# Fitting a nanobody to a plant UBX domain

How can a binder cover a β-sheet surface where greasy side chains lie among arginines and glutamines, without stranding the polar groups it buries? That was the problem posed by the UBX domain of plant UBX domain-containing protein 10 from Arabidopsis thaliana.

Target sequence: KGPDVTQVLVRFPNGERKGRMFKSETKIQTLYDYVDSLGLLDTEEYSLITNFPRTVYGRDKESMSLKDAGLHPQASLFI

Starting nanobody: ELQLVESGGGLVQAGGSLTVSCAASGDSFSSANVGWSRQAPGKERELVAEIGSLGGTHYADTVKGRFTISRDNAKNTLYLQMNSLKPEDTAMYYCAADEWISDDGVKTHWGQGTQVTVSG

Structure prediction before any mutation:
Amino acid sequence: KGPDVTQVLVRFPNGERKGRMFKSETKIQTLYDYVDSLGLLDTEEYSLITNFPRTVYGRDKESMSLKDAGLHPQASLFI
Amino acid sequence: ELQLVESGGGLVQAGGSLTVSCAASGDSFSSANVGWSRQAPGKERELVAEIGSLGGTHYADTVKGRFTISRDNAKNTLYLQMNSLKPEDTAMYYCAADEWISDDGVKTHWGQGTQVTVSG
Repeated sequence: KGPDVTQVLVRFPNGERKGRMFKSETKIQTLYDYVDSLGLLDTEEYSLITNFPRTVYGRDKESMSLKDAGLHPQASLFI
Repeated sequence: ELQLVESGGGLVQAGGSLTVSCAASGDSFSSANVGWSRQAPGKERELVAEIGSLGGTHYADTVKGRFTISRDNAKNTLYLQMNSLKPEDTAMYYCAADEWISDDGVKTHWGQGTQVTVSG
């Protein structure tokens, strides 16, 4: 994929995995919208988390781009 | 098509160590996120550890500090070193690979599993 594409894989508590490619300038708000659109959670009260190092990308970070958040070029997010 | 075969499971006493391996066939192993999940009888499958194509790792809280995931892309092999094993680690251990099939599509490939049984 192109140099400005970010691969995002989302892991759900039940072991389900969903993924989508985004432009690196995409905002974290778009990740939350994507996850909500999947219909796999019965709540919107959750956080997207990376591990090692562990970082919580809460709703207060929705305006950050994937690149500025350190998620580019590839991120695995947990819920 | 990516195919995954686990090996190395067995019976081990509590406090012991065991390495399980996952051999992949196909041409997409090095670009896939790969990992281990486990399922004990009567329970839902849970993620144990994952390693991305760029080497980033994630561990379930229940195994942090005891388990180490690694990959060897030249051999198309994924490893899980399990130390300080507990009876609660008893489960069928499955290898999984997440292959990108489109910009918004990931296909997850699963192995058939290898049984790990921790006694004592």

All structures and binding effects here were computed, not measured. Numbering ran sequentially along each chain, without an antibody scheme. Each nanobody mutant was compared with the working design, the best one up to that point.

## 1. G52L

The CDR2 swap G52L slightly outperformed the start in silico and gave the new working design. Glycine had made no steady contact, whereas leucine lay against target Q74 and S76, probably filling unused space. Nearby, binder L54 gained a backbone hydrogen bond to Q74, although binder N33 lost its packing against target L9.

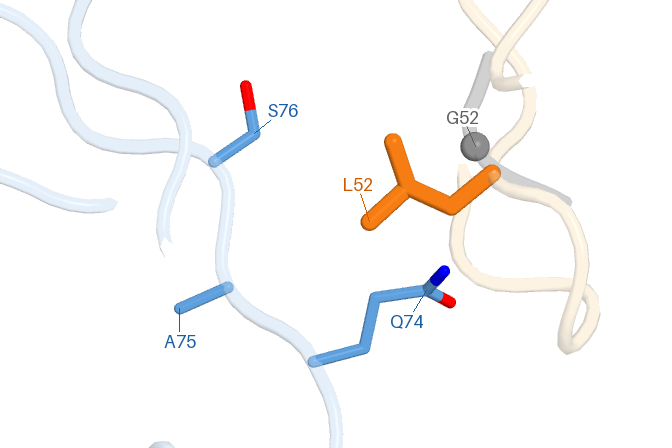
G52L beside target Q74, A75 and S76, with the old side chain in gray, the new in orange and target residues in blue. Here and below, any dashes link polar atoms that lie close in one sampled model; the text follows the consensus of the predictions, so the two can differ.

## 2. D104W and T108A

Together, the CDR3 swaps D104W and T108A were computed to be unfavorable and were dropped. Tryptophan still touched target R20 but could not replace aspartate's salt bridge to it, while alanine hardly reached target R17, where threonine had rested. Either loss at these arginines could have mattered.

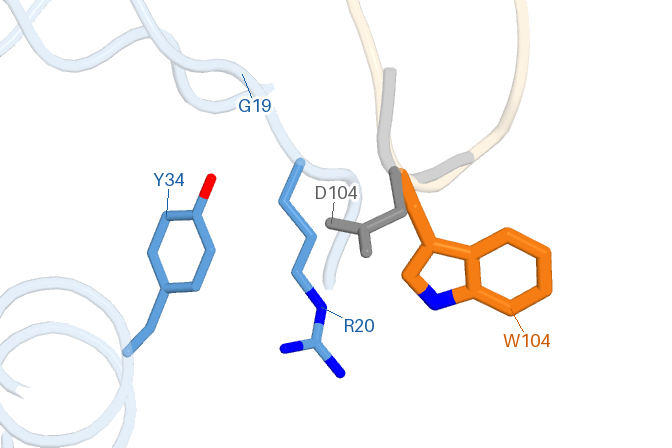
D104W with target G19, R20 and Y34.

## 3. L54M, S102I and D103V

The mutant carrying L54M, S102I and D103V underperformed in silico, so the working design stood. In CDR2, methionine preserved leucine's contacts with target P73 and Q74. In CDR3, position 102 still only grazed target M21, and V103 kept the backbone hydrogen bond to M21 but lost aspartate's packing there. That loss may have contributed, though no swap was isolated.

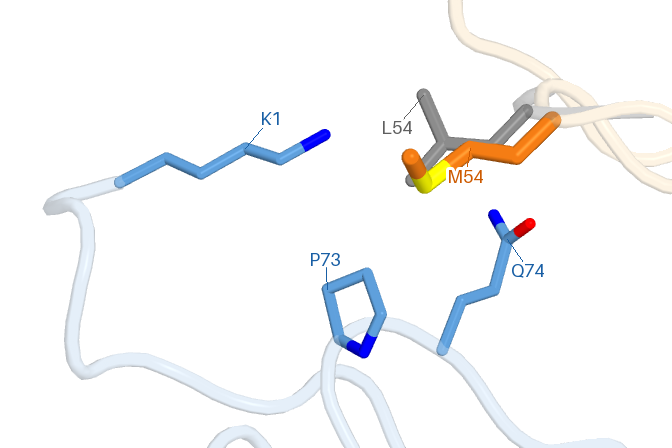
L54M with target K1, P73 and Q74.

## 4. D103E

D103E alone was computed to be about neutral and was not kept. Glutamate retained the charge, the packing against target M21 and the hydrogen bond to it. That bond joined two backbones, which plausibly explained why an extra methylene mattered little.

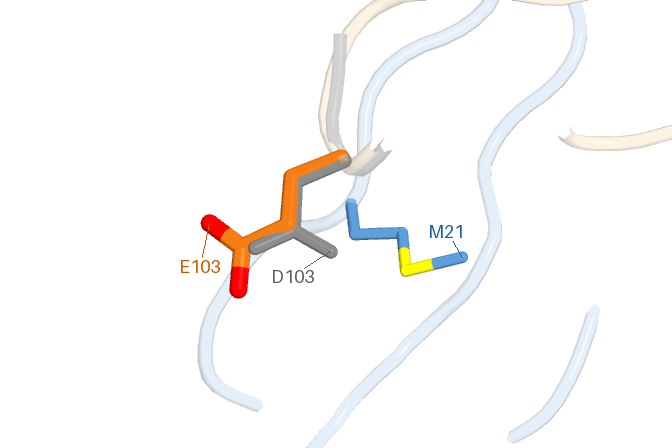
D103E beside target M21.

## 5. H58G, S102G and D103E

Combining H58G, S102G and D103E was computed to be slightly favorable, and all three were carried forward. In CDR2, position 58 gave up its contact with target F78 and merely brushed target F52. Positions 102 and 103 kept their contacts, while binder G105 gained a backbone hydrogen bond with target G19, and binder V106 met target K18. Since D103E alone had been neutral, a new glycine may have helped a loop settle.

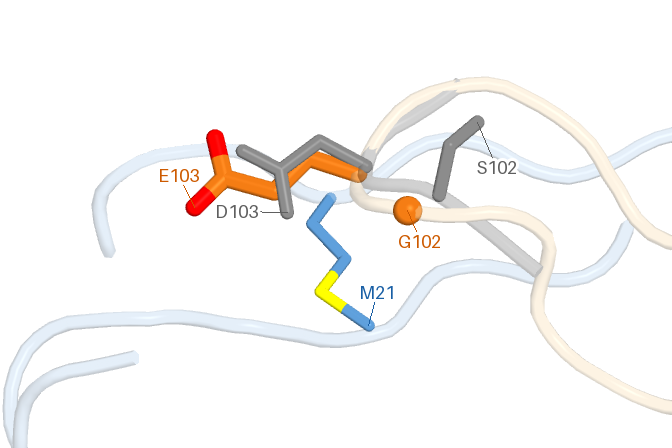
D103E and S102G near target M21.

## 6. T57M, D104W and T108K

With T57M, D104W and T108K, the nanobody underperformed by a wide margin in silico, and the swaps were discarded. Previously, T57 in CDR2 had skimmed target F52, D104 had paired with target R20, and T108 had leaned on target R17. The mutant could not be placed reliably, so its contacts offered no explanation.

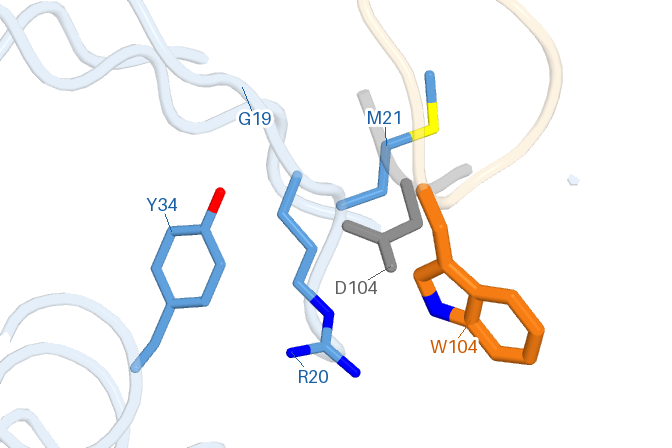
D104W with target G19, R20, M21 and Y34.

## 7. E103I and D104T

The pair E103I and D104T was computed to be strongly unfavorable and was rejected. Isoleucine maintained the contacts with target M21, but threonine lost the salt bridge and close packing with target R20. Farther away, framework residue L47 of the binder lost target R11 and F78. Removing adjacent negative charges beside an arginine may have unsettled the wider interface.

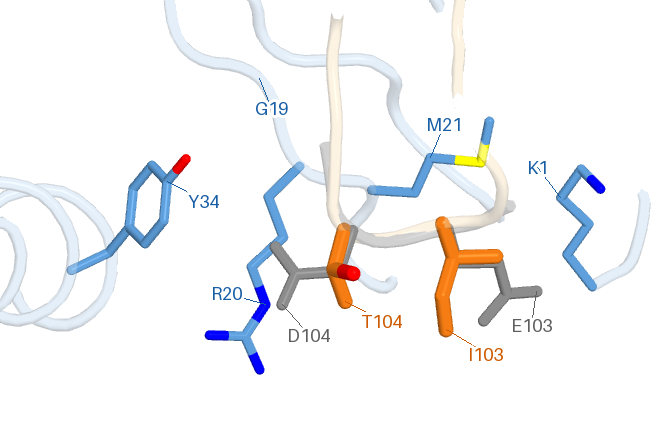
E103I and D104T with target G19, R20 and M21.

## 8. T57I and G105S

T57I with G105S roughly matched the working design in silico, and neither was adopted. Position 57 stayed at the fringe of target F52, while serine lost glycine's backbone hydrogen bond with target G19. Gains elsewhere, including binder L52 against target A75 and S76, may have offset this and other losses.

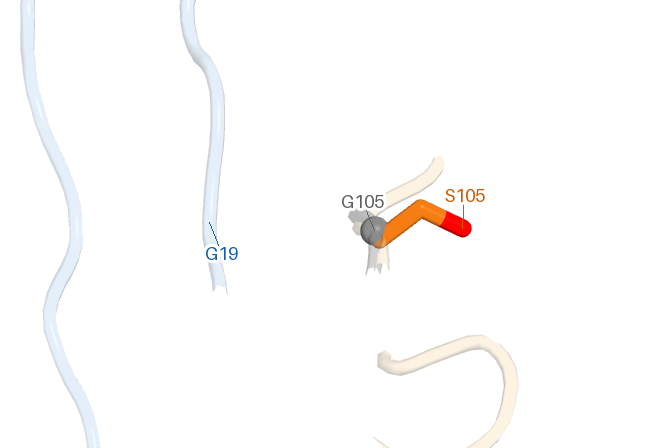
G105S beside target G19.

## 9. N33I

In CDR1, N33I slightly outperformed the working design in silico and was retained. Asparagine had hydrogen-bonded to target Q74; isoleucine instead nestled against both that residue and target L9, a natural partner for a hydrocarbon side chain. Q74 gained backbone hydrogen bonds from binder S31 and S53 while losing one from binder L54, so its polar needs apparently remained met.

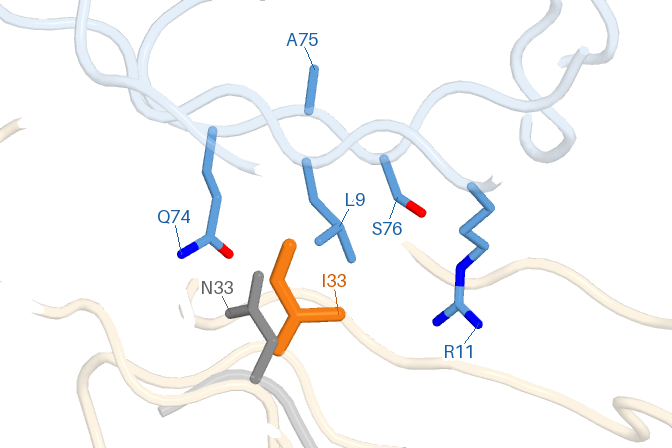
N33I with target L9, R11, Q74, A75 and S76.

## 10. I33D

At the same position, I33D was computed to be unfavorable, and isoleucine stayed. Aspartate restored a hydrogen bond to target Q74 but gave up the packing against it and target L9, and the backbone bonds from binder S31 and S53 disappeared. Taken together, asparagine, isoleucine and aspartate suggested that nonpolar contact was worth more here than a direct hydrogen bond.

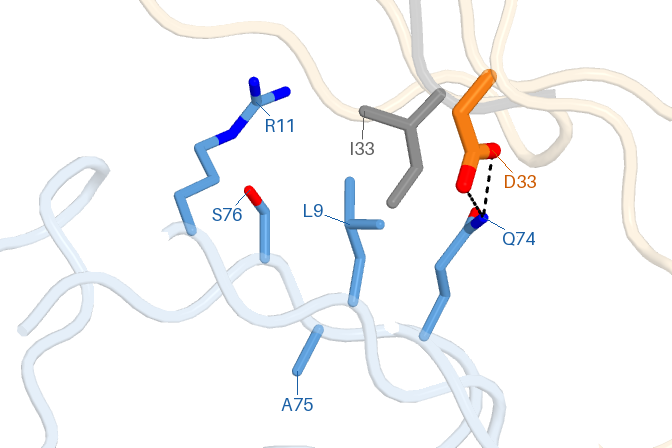
I33D with target L9, R11, Q74, A75 and S76.

## 11. G58T and Y59Q

The CDR2 swaps G58T and Y59Q made essentially no computed difference and were left behind. Threonine settled against target N51, which glycine had only grazed, and position 59 had no lasting contact before or after. The added contact thus brought no evident net benefit.

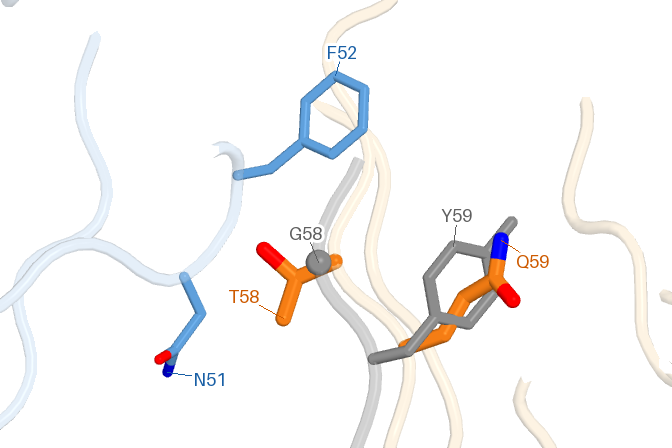
G58T and Y59Q near target N51 and F52.

## 12. L54Y, G58Y and D104E

The combination of L54Y, G58Y and D104E underperformed in silico and was set aside. Y54 kept target P73 and added packing and a hydrogen bond at target Q74, while Y58 reached target N51 and F78. E104, despite its unchanged charge, lost the salt bridge with target R20. Side-chain length may therefore have mattered, although the tyrosines could have carried their own costs.

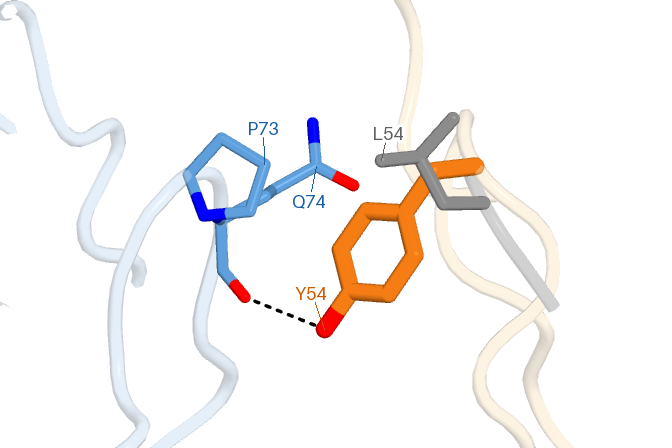
L54Y beside target P73 and Q74.

## 13. D104T

On its own, D104T was computed to be unfavorable, so aspartate remained. Threonine lost the salt bridge and scarcely reached target R20. Binder G105 also lost its bond to target G19, and binder W100 its contact with target M21. This single swap gave the clearest sign that aspartate helped hold CDR3 against the target strand.

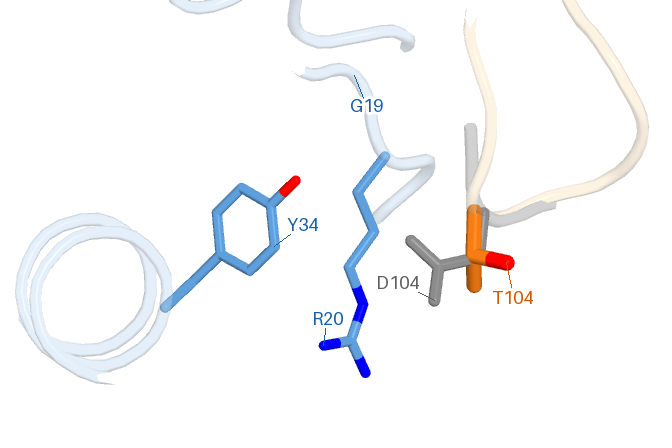
D104T with target G19, R20 and Y34.

## 14. W100P

The CDR3 mutant W100P underperformed in silico and was not taken forward. Tryptophan had spread across two target strands, covering Q7 to L9 and G19 to M21, whereas proline reached only Q7 and M21. Losing the broad ring was the likely cause, perhaps compounded by proline's restricted backbone.

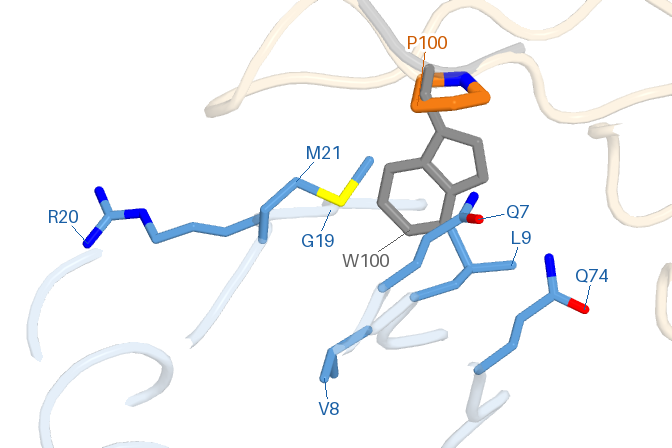
W100P with target Q7, V8, L9, G19, R20 and M21.

## 15. S28G and G105S

S28G with G105S outperformed the working design in silico, and both were kept. Position 28 in CDR1 made no steady contact in either form. S105 lost the backbone hydrogen bond with target G19, and binder W100 withdrew from target G19 and R20, so the contacts did not explain the gain. Neither swap was tested alone, and G105S had earlier been part of a neutral pair.

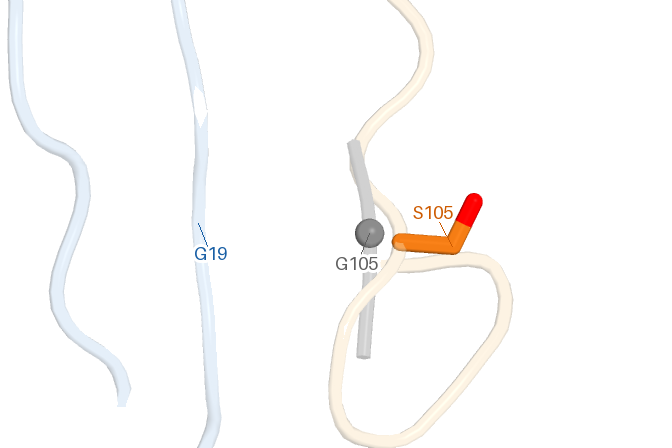
G105S beside target G19.

## What the predictions favored

That last mutant was the best overall, carrying S28G, N33I, G52L, H58G, S102G, D103E and G105S. It far outperformed the start in silico, though its interface was predicted with only moderate confidence.

Final sequence: ELQLVESGGGLVQAGGSLTVSCAASGDGFSSAIVGWSRQAPGKERELVAEILSLGGTGYADTVKGRFTISRDNAKNTLYLQMNSLKPEDTAMYYCAADEWIGEDSVKTHWGQGTQVTVSG

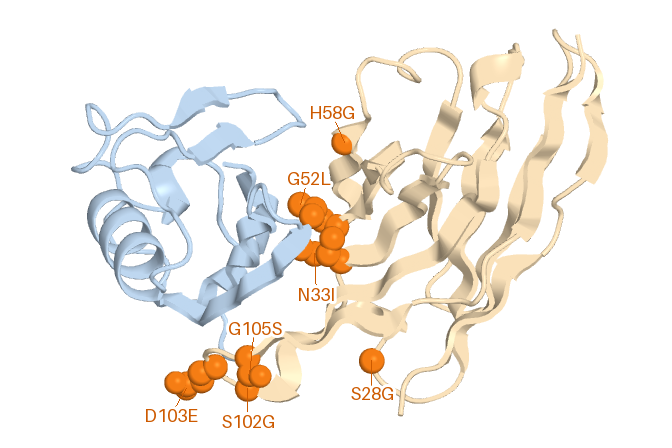
The final complex, with the target in pale blue, the binder in pale orange and side chains that differ from the start as orange spheres.

The predictions favored nonpolar side chains at binder positions 33 and 52, covering target L9 and Q74, with neighboring residues supplying hydrogen bonds to that glutamine. In CDR3, they favored a broad aromatic ring at 100 and aspartate at 104 beside target R20, although the final model showed that pair only in packing contact.

Binder E50 formed a salt bridge with target R11, binder D98 with target R11 and R17, and binder L47 covered target F78, but these positions were never varied. Position 103 bonded through its backbone and accepted either acid, while 58 needed no bulk.

The changes to avoid, by these predictions, were putting an acid at 33, trading W100 for proline and replacing D104, since every mutant without that aspartate underperformed, even the one that kept its charge.